Q: A tryptophan in a loop near the chain's end stands out in this site on the mutator protein MutT from Hyphomicrobiales. The rest of the site is largely helical, and the binder is a 76-residue minibinder.

The target, possibly one domain of the protein: MRPIVGAMAIVFRREEILMIRRAKDPEAGLWSLPAGKIELGETMQAAAVRELAEETAVVAVAQRVLAPVEAMERDEAGRIKYHIVITPVLCVWTSGEPFAGDDAAEARWVKLADVNQLNLVSSFNLARLIALAAAPEGGCANKPLPWG

The starting binder: QYFSNEEEYLEYYSPEELVERFAGAVDLLFSSNSTLEDVEEVERYFDYFVEKYGDLVPEEVREVREKLEELKKKLQ

Predicted starting complex, target first:
Amino acid sequence: MRPIVGAMAIVFRREEILMIRRAKDPEAGLWSLPAGKIELGETMQAAAVRELAEETAVVAVAQRVLAPVEAMERDEAGRIKYHIVITPVLCVWTSGEPFAGDDAAEARWVKLADVNQLNLVSSFNLARLIALAAAPEGGCANKPLPWG
Amino acid sequence: QYFSNEEEYLEYYSPEELVERFAGAVDLLFSSNSTLEDVEEVERYFDYFVEKYGDLVPEEVREVREKLEELKKKLQ
Repeated sequence: MRPIVGAMAIVFRREEILMIRRAKDPEAGLWSLPAGKIELGETMQAAAVRELAEETAVVAVAQRVLAPVEAMERDEAGRIKYHIVITPVLCVWTSGEPFAGDDAAEARWVKLADVNQLNLVSSFNLARLIALAAAPEGGCANKPLPWG
Repeated sequence: QYFSNEEEYLEYYSPEELVERFAGAVDLLFSSNSTLEDVEEVERYFDYFVEKYGDLVPEEVREVREKLEELKKKLQ
């Protein structure tokens, strides 16, 4: 068994972030960001933009790839239940309003101040990822966003 | 239409929008399992923003600074 490699679209509009409520396991019913598997021959950027459009009907352009995070859990016997390496991609919104696609139960703009009022996925620290991504990279020239 | 460097990034957003984003980011750090290093990285970006905009920085920046200092103390 090998880790799955996915891409996740991070889209801000003013003080809001585009979020989806997951329709499928793992973590069905919990809130996250648009994401899906990277297909053979597809860049991380292209995968993030494609999944964003498929899940939410929102159109954006990829701007920057951020440090990857791992979504991983073990069962009670210590065996890996799932292991996903997520490549977050900052995107700039260009058009479209959120409309939940086949793989999302809900899609909407969420104010950053309200993110932790939602039941978030817990397989990785999503709130931390959002907080670090929300800090403009323009804080220090040519410095990468933090990764923990 | 796209950011090629961070100076262009700052030109796309008003100081008011950036303060709101920093406030949201700090609130999320408070409610997450963040490290001191994470907080200090956000603080570095915040410090650059404050220095760059000078007199144009919204007064609300003071509240963000206070929360950052509180969070740093909590994590030390």

How are its mutants judged?

A: All structures and effects on binding here are computed predictions, not laboratory measurements. Each mutant is made from, and compared with, the template, meaning the best design so far.

Q: What does L28->D do in the binder's first helix?

A: It ranks far worse. L28 nestles among the target's V115, N116, I130 and A131, whereas the mutant cannot be placed reliably. Burying a charge in that mostly nonpolar patch is probably costly.

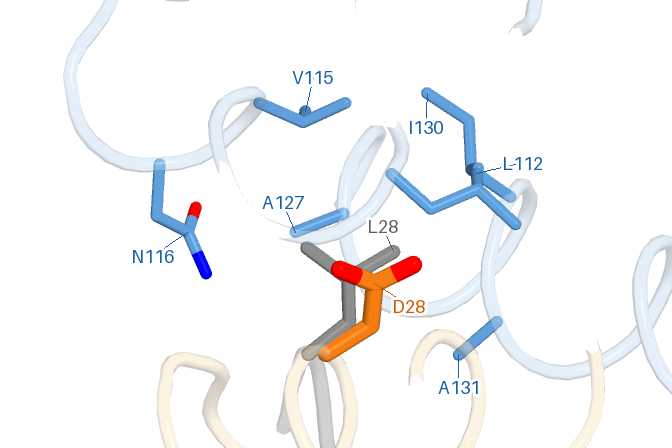
L28->D, overlaid on the earlier pose, with the old side chain gray, the new one orange, and target residues including V115, N116, I130 and A131 blue. Here and below, any dashes link polar atoms that lie close in one sampled model; some don't hold up in repeat predictions, and the text doesn't count them.

Q: And Y45->I, in the second helix?

A: The ranking hardly moves, so the template stays. Tyrosine lies against the target's A135, E137, L145 and P146, while isoleucine meets A135 and P136. A smaller nonpolar contact apparently serves about as well.

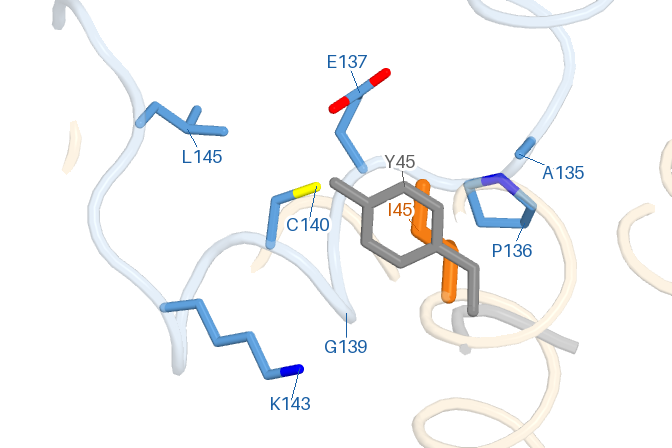
Y45->I beside target A135, P136, E137 and L145.

Q: What about L29->V in the first helix with R44->Q in the second?

A: Together they are expected to hurt. The shorter valine nearly loses touch with target A131, and glutamine gives up arginine's faint contact with target C140. Looser packing may be responsible, but neither mutation appears alone.

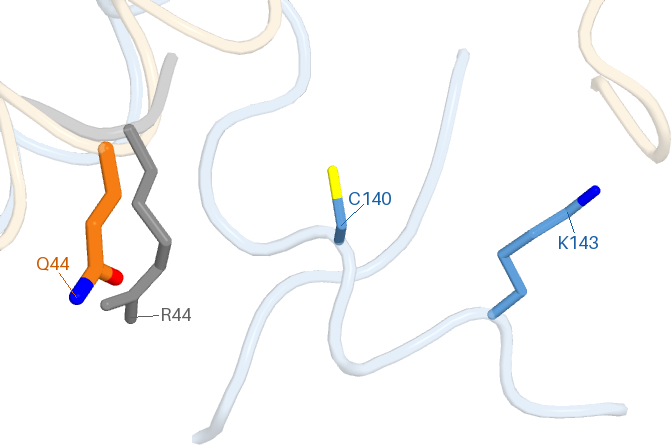
R44->Q with target C140 and K143.

Q: How does F22->W fare in the first helix?

A: Predicted affinity is essentially unchanged, and F22 stays. Either ring rests on target A135 and P136, so the larger one finds no new partner. The pose shifts, and binder R21 loses its hydrogen bond to the backbone of target A134.

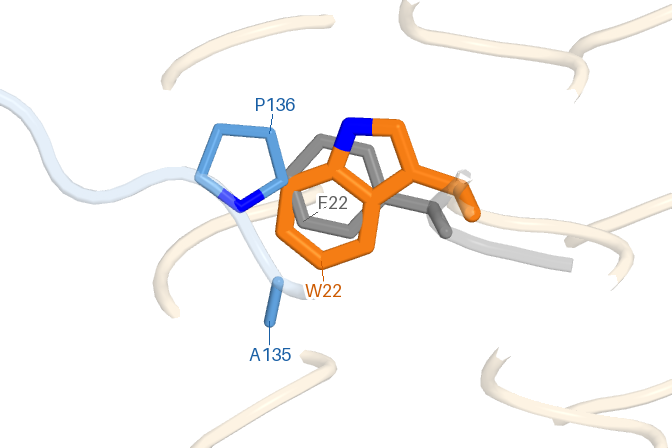
F22->W beside target A135 and P136.

Q: And next door, R21->P?

A: This mutant ranks worse. Proline still contacts target F12 but loses arginine's packing and hydrogen bond with target A134. Lacking a backbone amide hydrogen, it may also disturb the helix.

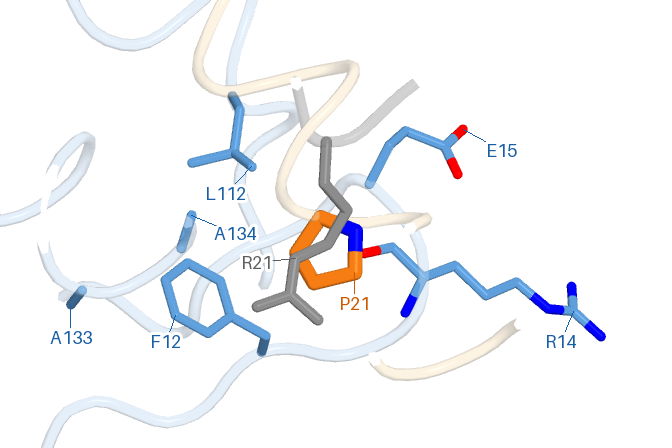
R21->P with target F12, R14 and A134.

Q: What happens with L28->F?

A: Predicted affinity decreases sharply. The ring keeps leucine's partners and reaches target A127, while its backbone gains a hydrogen bond to target N116. Those contacts don't explain the drop, though the shifted pose suggests an awkward fit.

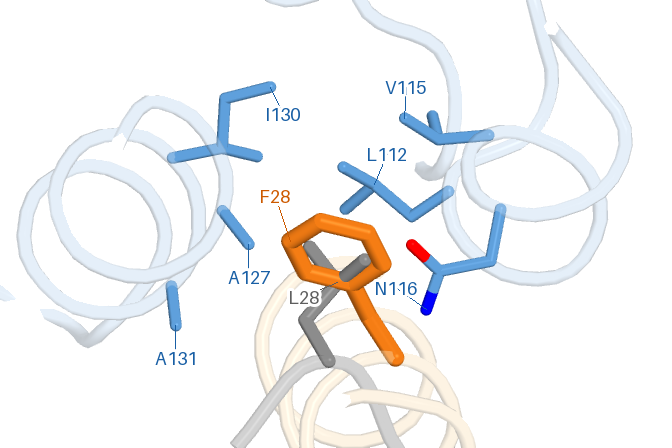
L28->F among target V115, N116, A127, I130 and A131.

Q: And L28->A?

A: It ranks worse. The pose shifts, and of leucine's target partners alanine retains only A131, probably leaving the patch underfilled. Taken with aspartate and phenylalanine, this suggests that both nonpolar character and shape matter here.

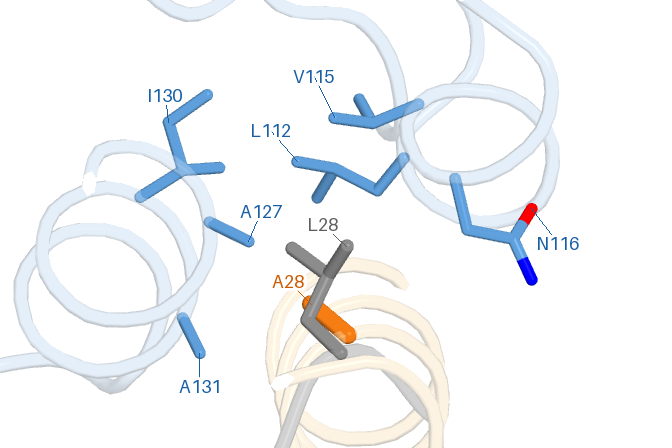
L28->A with target V115, N116, I130 and A131.

Q: What of E20->K with A25->I, both in the first helix?

A: The pair ranks better and becomes the template. Binder E20 sits near the like charge of target E15, whereas lysine has no lasting partner. Isoleucine extends alanine's contact with target A131 to A134 and A135. In the shifted pose, new hydrogen bonds join binder R21 to target R14 and binder D27 to target N116. Less repulsion and fuller packing could both contribute.

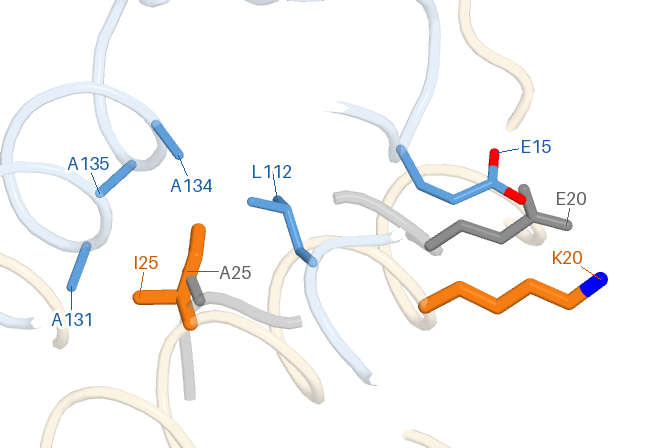
A25->I and E20->K with target E15, A131, A134 and A135.

Q: How about L10->E, in the loop before the first helix?

A: Predicted affinity increases, and E10 is carried forward. Leucine has no stable contact, while glutamate grazes target K143 as the pose shifts. Charge attraction is plausible, but so faint a contact is thin evidence.

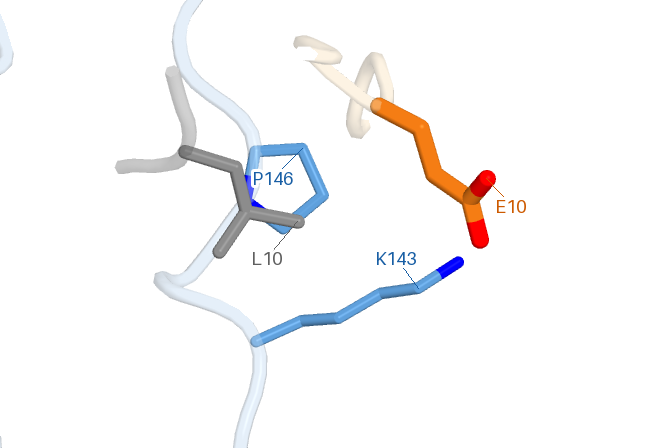
L10->E near target K143 and P146, with the old binder overlaid on the new pose.

Q: What do the loop mutations Y13->T and N33->T do?

A: They rank about level with the template and are not kept. T13 only brushes target R14, where tyrosine packs closely, and the pose shifts. Position 33 retains its hydrogen bond to target N125, presumably because that bond uses the binder's backbone.

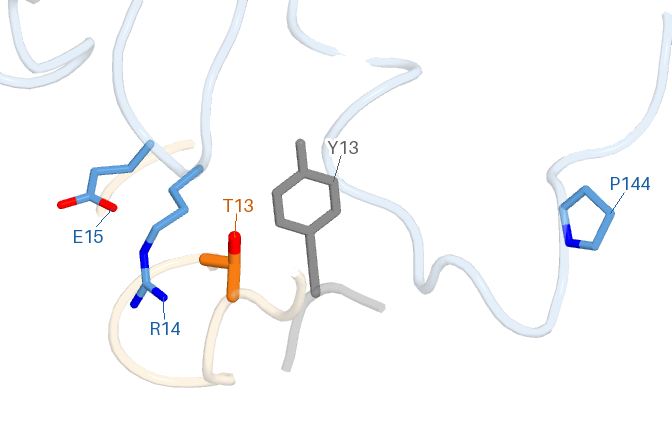
Y13->T with target R14, E15 and P144.

Q: And Y9->F in the early loop, with E41->V in the second helix?

A: That mutant ranks worse. Position 9 loses its packing against target W147, and position 41 its light touch on target L132. The binder also moves, so the cause could lie with either mutation or both.

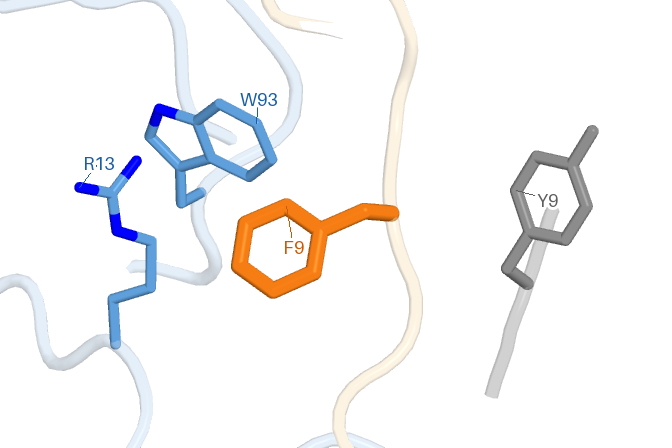
Y9->F with target R13 and W93, the old binder overlaid on the new pose.

Q: What does E10->N do?

A: It is expected to hurt badly. The glancing contact with target K143 disappears, and the shifted pose costs target R14 its salt bridge with binder E17 and its hydrogen bond with binder R21. Since glutamate outranks both leucine and asparagine, its charge may favor the template's pose indirectly.

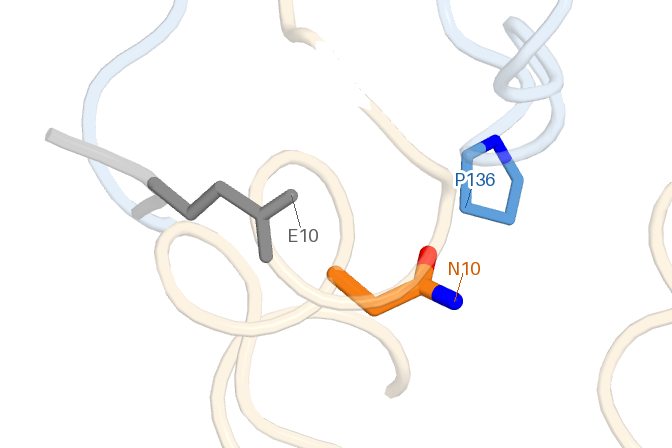
E10->N with target P136, the old binder overlaid on the new pose.

Q: What about K20->R together with Y48->E in the second helix?

A: Predicted affinity decreases. K20, which by now leans on target E15, gives way to an arginine that forms a salt bridge there. E48 trades tyrosine's packing against target G139 and C140 for a hydrogen bond to the G138 backbone. The new polar bonds may not repay the lost ring, though the two effects aren't separated.

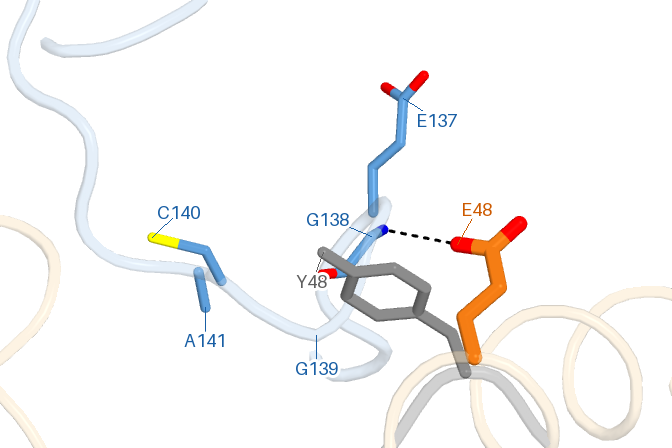
Y48->E beside target G138, G139 and C140.

Q: And I25->A with Y48->R?

A: This ranks worse too. Alanine keeps target A131 but loses A134 and A135, and arginine merely skims target G138 in place of covering G139 and C140. The pose shifts, breaking binder E17's salt bridge with target R14. Lost packing at either position could be the cause.

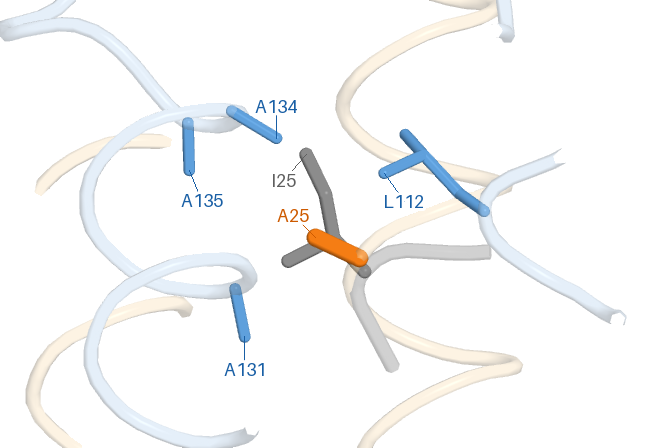
I25->A with target L112, A131, A134 and A135.

Q: How does G24->W fare in the first helix?

A: It is expected to help, and joins the template. Glycine scarcely reaches target L112 and A113, while tryptophan lies against both and against target E15. Covering that nonpolar surface seems to outweigh some packing lost elsewhere, and replacing glycine may also steady the helix.

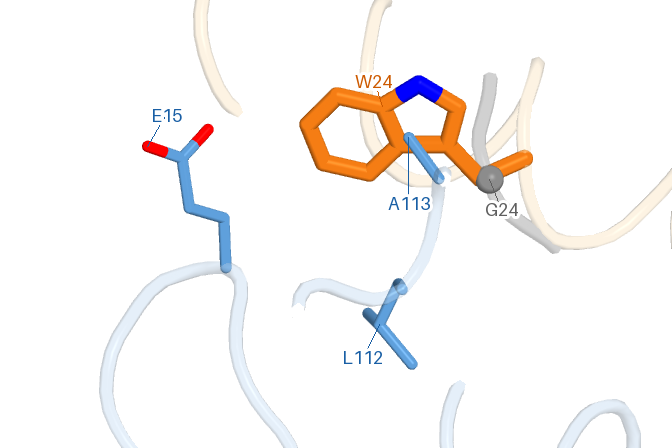
G24->W beside target E15, L112 and A113.

Q: What about D38->Q and V42->D in the second helix?

A: The mutant ranks far worse. Q38 still touches target R128 but lacks aspartate's salt bridge to it and contact with target L132. In a shifted pose, binder D42 and E41 pair with R128 instead. Those bridges may be poor substitutes, or a charge may be unwelcome where valine lightly meets target L132 and A135.

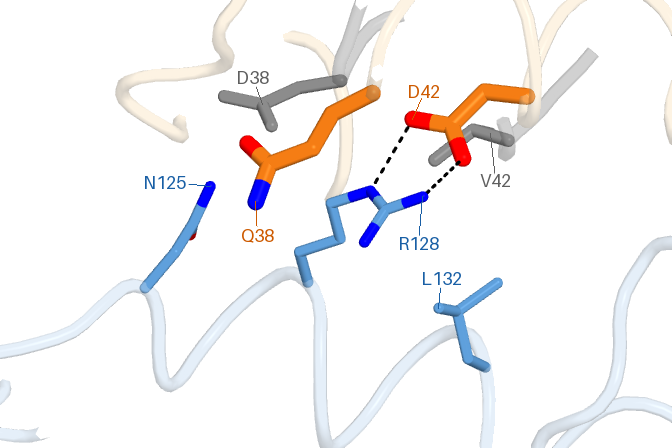
D38->Q and V42->D with target N125, R128 and L132, the old binder overlaid on the new pose.

Q: And E17->T, in the first helix?

A: Predicted affinity decreases steeply. Glutamate's salt bridge with target R14 is gone, and the short, neutral threonine only grazes target E15. The binder moves, and its S31 loses a hydrogen bond to target N116. Binder E11 picks up R14, which suggests that the placement of the acid matters.

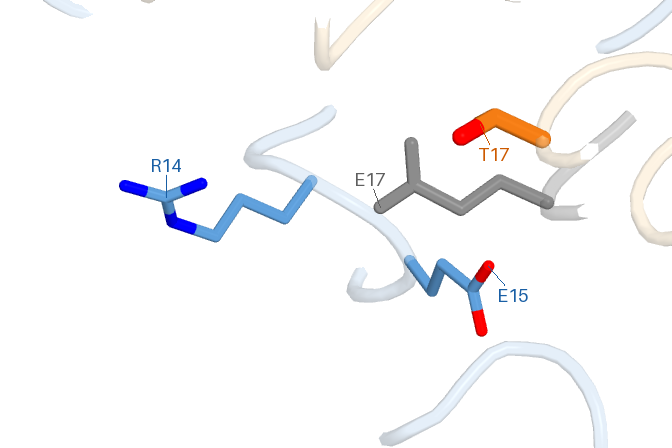
E17->T with target R14 and E15.

Q: What happens with W24->A and N33->E?

A: The pair ranks better, and both are kept. Alanine lets go of target E15 but still contacts L112 and A113, so a large ring seems unnecessary. E33 preserves the backbone hydrogen bond to target N125, and the shifted pose brings binder L28 against target A127. Neither mutation can take the credit alone.

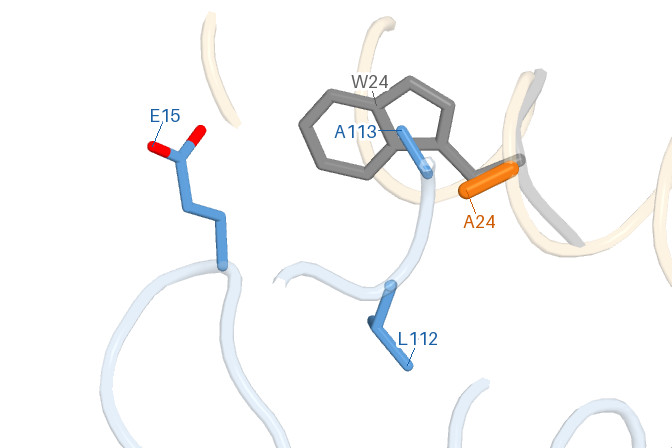
W24->A beside target E15, L112 and A113.

Q: Which design is best overall?

A: That last mutant, which ranks far better than the start and has a confidently predicted interface. It carries L10->E, E20->K, G24->A, A25->I and N33->E.

Its sequence: QYFSNEEEYEEYYSPEELVKRFAAIVDLLFSSESTLEDVEEVERYFDYFVEKYGDLVPEEVREVREKLEELKKKLQ

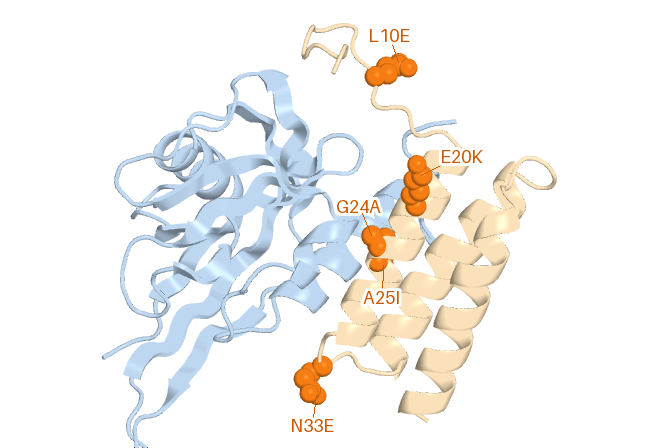
The whole final complex, with the target pale blue, the binder pale orange and side chains that differ from the start as orange spheres.

Q: So what does this target want from a binder?

A: The predictions favor a nonpolar face on the first helix, cut to size. Leucine at binder position 28 fits against target V115, A127, I130 and A131. Isoleucine at 25 spans target A131, A134 and A135, although its support comes only from paired mutations. Alanine at 24 is enough to reach target L112 and A113. Position 22 tolerates phenylalanine or tryptophan, and 45 tyrosine or isoleucine.

Around that face, they favor well-placed acids on the binder: E17 for target R14, E10 in the loop and, less certainly, D38 for target R128. Lysine at 20 avoids a like charge beside target E15, though its benefit isn't isolated.

They disfavor aspartate, phenylalanine or alanine at binder position 28, proline at 21, and the neutral residues seen at 10 and 17. Paired mutations also caution against replacing the binder's Y48 or V42 with a charged residue, even when that adds a hydrogen bond or salt bridge.